Engineer: The target is an mRNA interferase from Eubacteriales, possibly just one domain, and the binder is a helical miniprotein of 77 residues.

Target: MSMIPVNRKFLRGDIYYANLEPHLGSEQGGIRPVVVVQNNTANCYSPNLIVAPVTSNTAKKPDHQAHVLVDSNRAFLQPSMILAESVQTISKGRLIRPMGRLSIPELIRLNYALLYQLDLNEWVWRKEAYERYLRYHC

Starting binder: SVREVNRLEYVLQAGDPEGVPRAAPRLRELFREARARGDPDDADLAARVLGDALDFYLPDSPEYAPIKEEVERVLRQ

In silico complex, binder last:
């Protein structure tokens, strides 16, 4: 039975316990915490969320740029790691209960891990360069 | 409203030096208003973002210490 309030307003950075089964292959499965990474407009109107799963296995490739170590968040009973490389879309119906939120610094680090994993750093640079070009030629 | 709380969250994450000092007072107002009208969903929404601001920008503020306790009680519900 879900312990999510009926009118829950989901925010980017919220942490929920979720059932990620069934899964295929190397997808992150099981019942585990997930962090909402979807924009808040979509969080309001979509039946789905885009999430990053969390693991307690903090020893696995701890220096990977897509991994975000979280060692002092009271949502977790132990040090945990957010896997930005494993972002996935799930139904809101997979959520079991709220667990809390990432702190502002933790969410900022997750934003950088997502930019890295999705190769968006170069896009941000190119967008700024393109906007600079437009100012000089318009 | 949800839109205003979302905007204030973006201000807090960006660290805008003009916006950050105004965000916590406004979130406090939104939280108090939601509580006063008996709207637990809006109170919880505001509490989550106000809690972030209090934890990161105002961790030892005497001005906000009483409301921090109230926010924590709401978030435990």

What is the site like?

Analyst: The target offers basic side chains at Arg8, Lys9, Arg74 and Arg101, an acid at Asp14, polar Asn40, and hydrophobic surface at Leu11, Ile104 and Leu107. The binder faces them with its first and third helices. All the structures and binding outcomes here are computed, not measured.

Engineer: If L45V/Y57I were made, would you expect a stronger or weaker binder?

Analyst: Much weaker, in the prediction. Binder Leu45 rests against target Lys9 and Leu11, and Tyr57 against target Ile104, but the variant cannot be placed reliably. The shorter, beta-branched replacements may fall short of those surfaces or suit the helix less well.

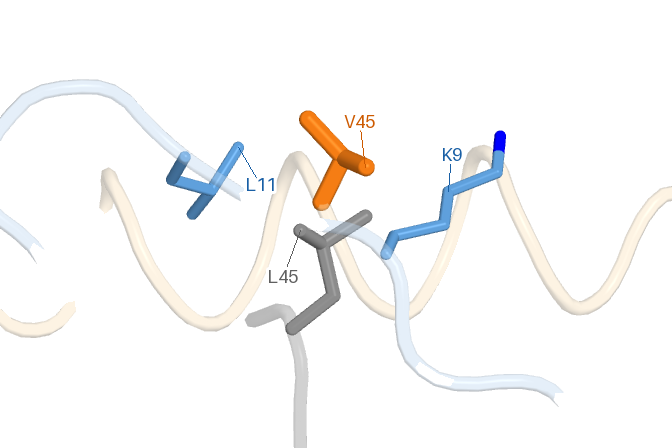
L45V near target Lys9 and Leu11, with the old side chain gray, the new one orange and target residues blue. The close-ups each come from a single predicted structure, whose polar contacts are dashed; only those that persist from model to model count as bonds in the text.

Engineer: Is E9Y/L12S/D42G/D44A neutral for predicted binding?

Analyst: No, it's highly detrimental, leaving no dependable pose. Binder Glu9, Asp42 and Asp44 form salt bridges with target Arg101, Lys9 and Arg8 respectively. Removing those acids plausibly costs more than trimming Leu12, which only grazes target Ile104.

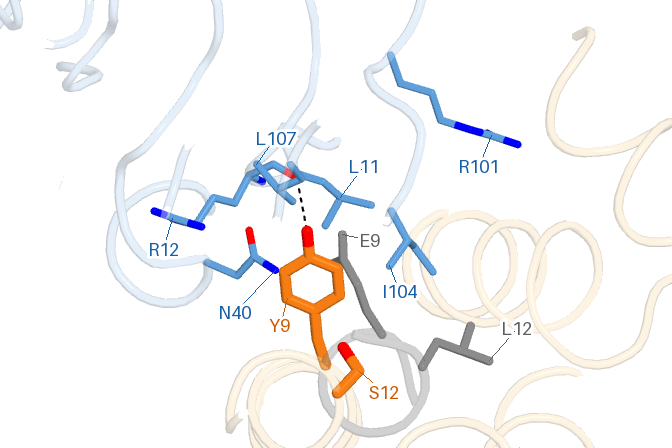
E9Y and L12S with target Asn40, Arg101 and Ile104.

Engineer: Would R48F/E72D make the binder better?

Analyst: Probably not; the prediction looks far worse, with no settled placement. Despite the like charge of target Arg8 nearby, binder Arg48 pairs with target Asp14, hydrogen-bonds to the Lys9 backbone and lies against Arg8, Leu11 and Arg101. Phenylalanine can make neither polar link. Binder Glu72 only brushes target Arg74, so it is the lesser suspect.

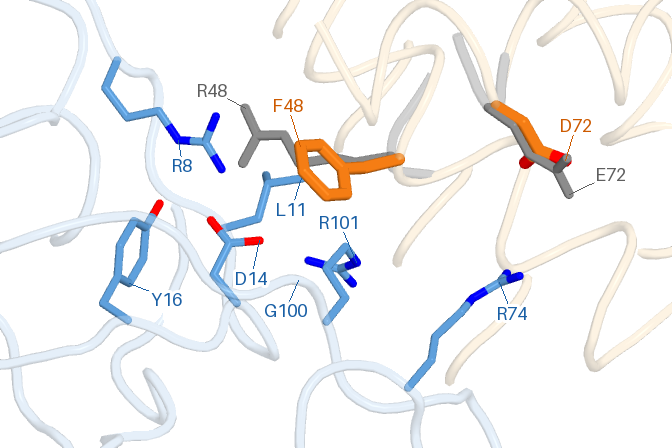
R48F/E72D laid onto the earlier pose, with target Arg8, Asp14 and Arg74.

Engineer: Is the R3H/Q13L variant going to bind worse?

Analyst: No, it's predicted to bind better, and becomes the best design so far. Binder Gln13 only skims the target, whereas leucine settles against target Ile104 and Leu107, a reasonable hydrophobic match. Position 3 has no lasting contact either way, but neither substitution is tested alone.

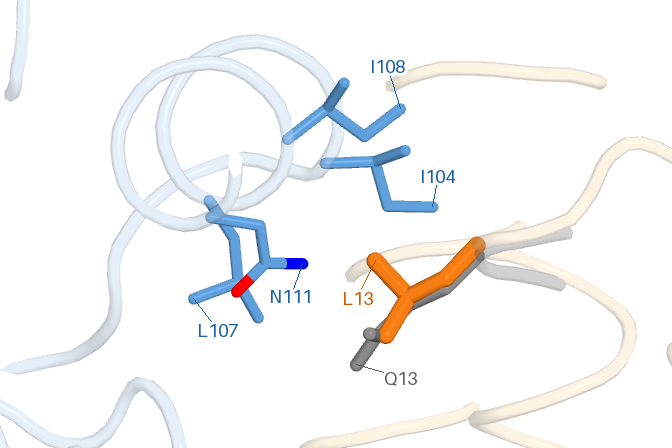
Q13L with target Ile104, Leu107, Ile108 and Asn111.

Engineer: Building on that, is P25A/D41E favourable or unfavourable?

Analyst: Favourable in the model, so both are carried forward. Binder Glu41 touches target Asn7 just as aspartate does, and position 25 lies off the interface. The contacts don't explain the gain, though replacing proline might steady the second helix.

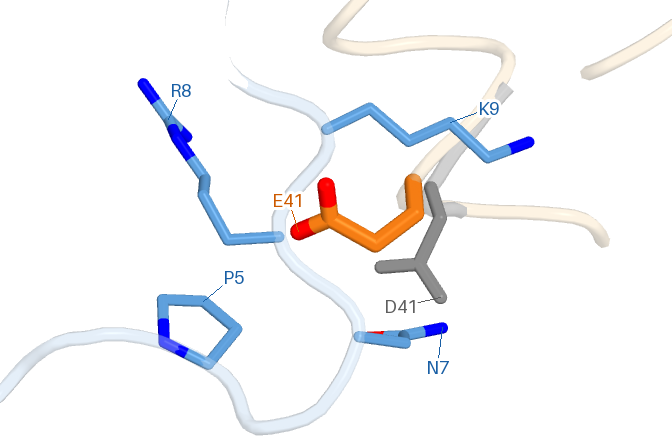
D41E with target Pro5, Asn7, Arg8 and Lys9.

Engineer: Would you expect E41I/D52E to give a stronger or weaker binder?

Analyst: A far weaker one, with no reliable pose computed. Binder Asp52 forms a salt bridge with target Arg101 and sits against Ile104. Glutamate keeps the charge, so its extra length may not fit. Alternatively, isoleucine at 41 may suit polar target Asn7 poorly.

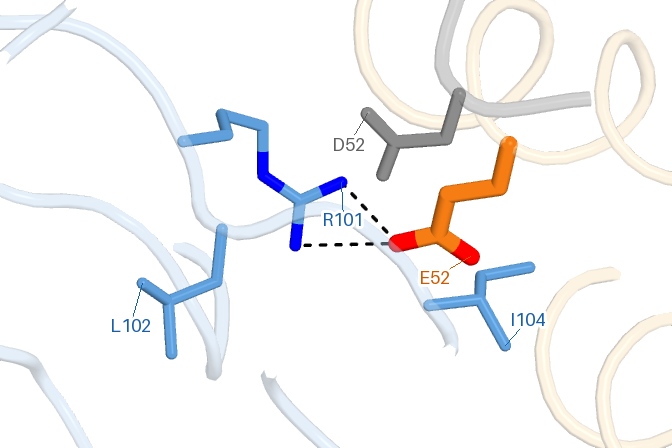
D52E with target Arg101, Leu102 and Ile104.

Engineer: Is N6S/Y10S/R32E/F56A a neutral change?

Analyst: No, it's predicted to be beneficial, and all four join the best design so far. Binder Ser6 keeps the hydrogen bond to target Asn40. Ala56 gives up phenylalanine's contact with target Pro105 but keeps Ile104, which binder Leu12 now also engages. Positions 10 and 32 make no persistent contact. Smaller side chains may let the helices seat better, though no single substitution can take the credit.

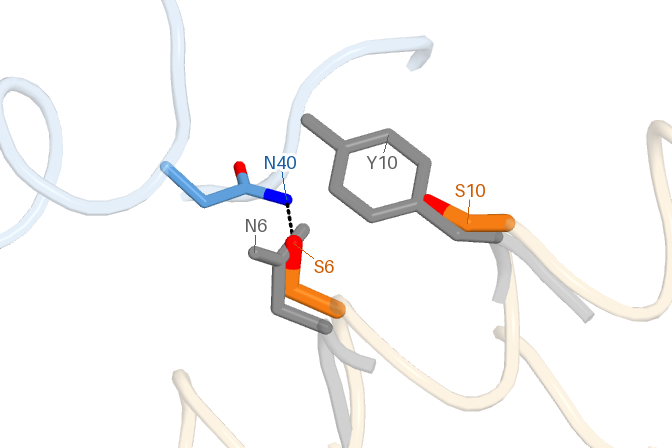
N6S and Y10S with target Asn40.

Engineer: Would H3S/E41D improve on that?

Analyst: Probably not; predicted binding looks unchanged, so neither is kept. Binder His3 now brushes target Thr41 and Tyr45, which serine doesn't. Glu41 rests on target Asn7 and Arg8, while aspartate only grazes Asn7 and Lys9. These contacts seem to contribute little.

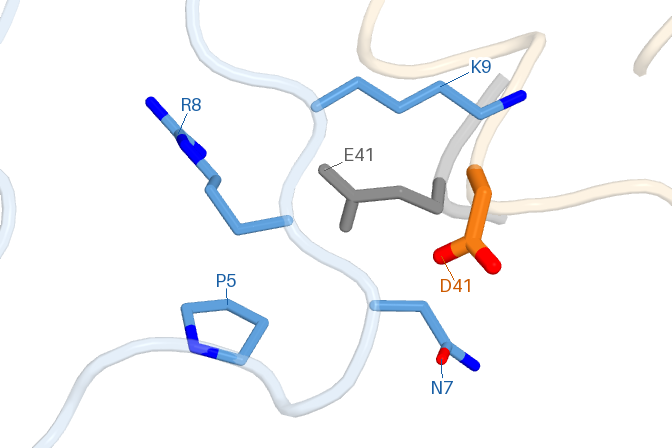
E41D with target Pro5, Asn7, Arg8 and Lys9.

Engineer: Is the L45E/D52Q variant going to bind worse?

Analyst: Yes, predicted to be much worse, with its position on the target unresolved. Glutamate puts a charge where binder Leu45 covers target Leu11, and glutamine removes the charge that pairs with target Arg101. Either could be responsible.

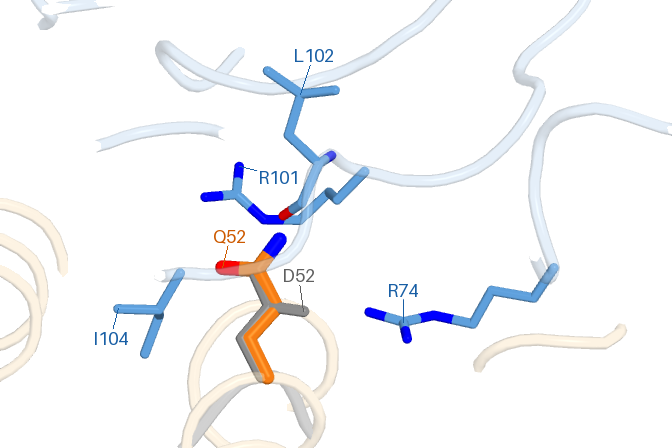
D52Q laid onto the earlier pose, with target Arg74, Arg101 and Ile104.

Engineer: Is L13Q/E41D favourable or unfavourable?

Analyst: Neither; it looks neutral in the model and isn't adopted. Binder Leu13's packing on target Leu107 gives way to glancing contacts, and Asp41 hardly reaches target Asn7. Both substitutions restore starting residues, so Leu13 and Glu41 look dispensable here, despite arriving in improved variants.

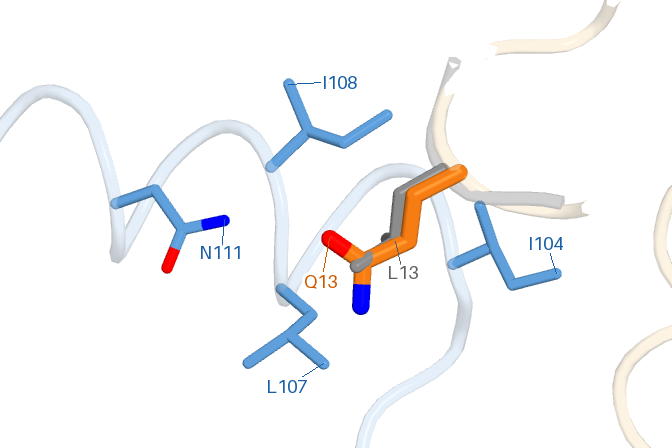
L13Q with target Ile104, Leu107, Ile108 and Asn111.

Engineer: With H3Q/Y57V, would you expect a stronger or weaker binder?

Analyst: A much weaker one, as modelled. Binder Gln3 still grazes target Tyr45, but Val57 loses tyrosine's hold on target Ile104, and neighbouring Ala56 loses that contact too. Since position 3 tolerates serine, the likelier cause is shortening Tyr57, which fits the earlier isoleucine variant.

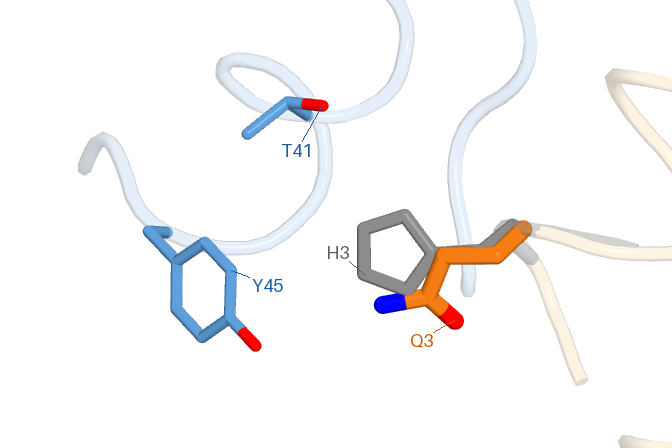
H3Q with target Thr41 and Tyr45.

Engineer: Is E9S/L13E/L45F/D52F neutral for binding?

Analyst: No, it's predicted to be severely detrimental, and no clear pose emerges. Both binder acids that pair with target Arg101 disappear. The variant also puts a charge beside target Leu107 and a bulkier ring beside Lys9 and Leu11, so the causes can't be separated.

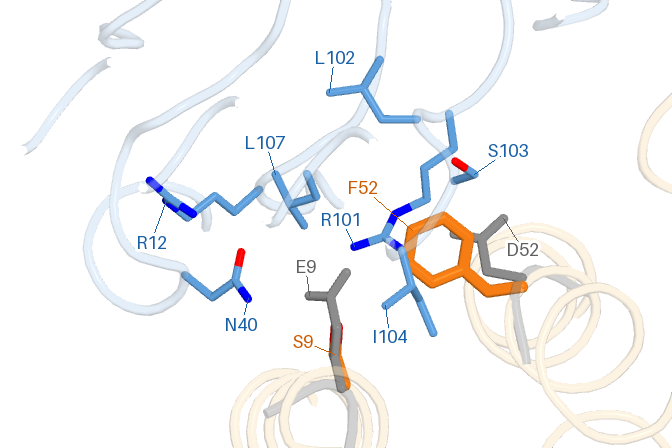
D52F and E9S with target Asn40, Arg101 and Ile104.

Engineer: Would E9D/P59K make the binder better?

Analyst: Probably not; the prediction is about the same, and the best design so far stays. Binder Asp9 preserves the salt bridge to target Arg101, suggesting that charge matters more than length here. Loop position 59 makes no sustained contact. Elsewhere, binder His3 gains a hydrogen bond and packing with target Tyr45, while Leu12 loses Ile104.

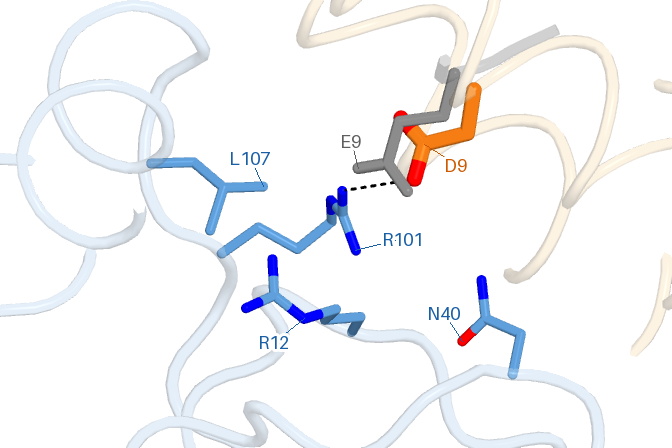
E9D with target Arg12, Asn40, Arg101 and Leu107.

Engineer: Is the D42Y/R48A variant going to bind worse?

Analyst: Yes, far worse by prediction, and it finds no trustworthy placement. Tyrosine cannot replace binder Asp42's salt bridge to target Lys9. Alanine removes Arg48's links to target Asp14 and the Lys9 backbone, and probably leaves a gap beside Leu11.

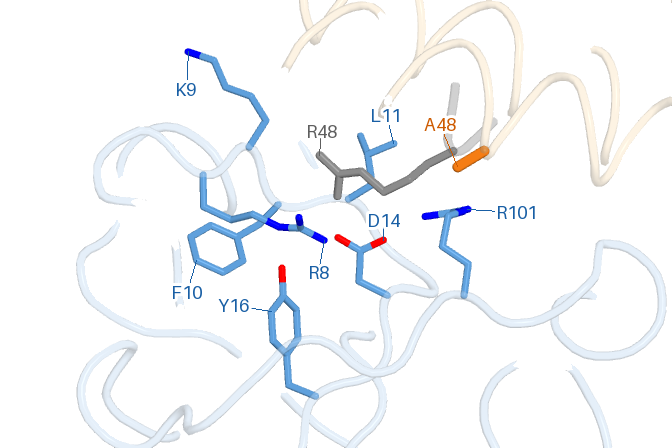
R48A with target Arg8, Lys9, Leu11 and Asp14.

Engineer: Is R48Q/D52Y favourable or unfavourable?

Analyst: Strongly unfavourable in the model, which can't settle on a pose. Glutamine can hydrogen-bond but lacks arginine's reach and its charge for target Asp14. Tyrosine removes the acid facing target Arg101 and may crowd Ile104.

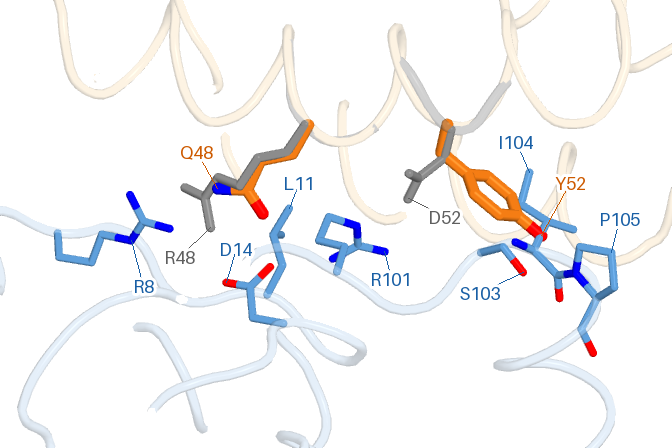
R48Q/D52Y laid onto the earlier pose, with target Asp14, Arg101 and Ile104.

Engineer: Would you expect H3T/E9W/R48Y/D52M to bind more strongly or more weakly?

Analyst: Far more weakly, with no convincing complex predicted. Binder His3 is peripheral, but the other substitutions remove the salt bridges to target Arg101 and Asp14. Large uncharged side chains apparently don't compensate.

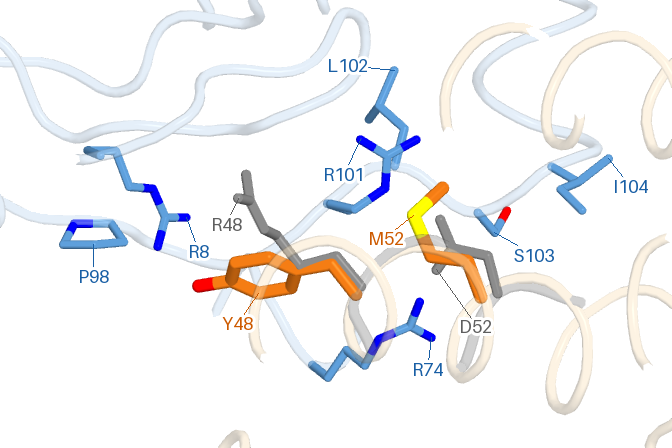
R48Y and D52M laid onto the earlier pose, with target Arg8, Arg101 and Ile104.

Engineer: Which design is best overall?

Analyst: The one combining R3H/Q13L, P25A/D41E and N6S/Y10S/R32E/F56A. It is predicted to bind far better than the starting binder, with a confidently modelled interface.

Its sequence: SVHEVSRLESVLLAGDPEGVPRAAARLRELFEEARARGDPEDADLAARVLGDALDAYLPDSPEYAPIKEEVERVLRQ

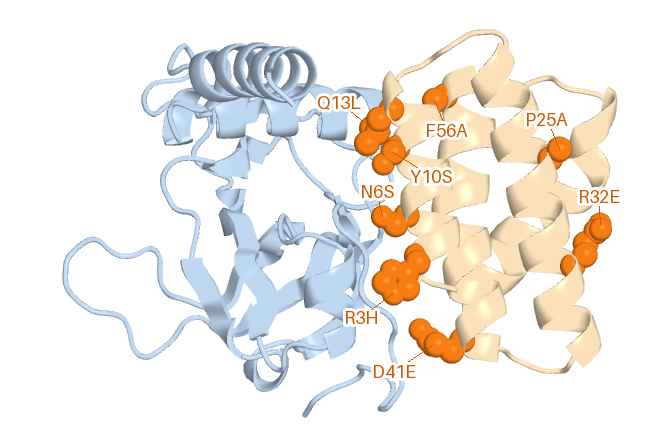
The final complex, with the target pale blue, the binder pale orange and side chains that differ from the start as orange spheres.

Engineer: What does this target want from a binder?

Analyst: The predictions favor acids facing the target's basic residues: binder Asp52 and either acid at 9 for Arg101, Asp42 for Lys9, Asp44 for Arg8, and Asp55, which is untested, for Arg74. Among them, binder Arg48 reaches target Asp14 and the Lys9 backbone.

They also favor binder Leu45 against target Leu11, and a large side chain like Tyr57 against target Ile104. Small residues suffice at binder positions 6 and 56, while 3, 13 and 41 allow some variation.

Avoid stripping the acids, shortening Tyr57, or replacing Leu45, Arg48 or Asp52, where even glutamate is suspect. Every variant doing so is predicted to bind much worse, although each carries several substitutions, so individual roles remain inferences.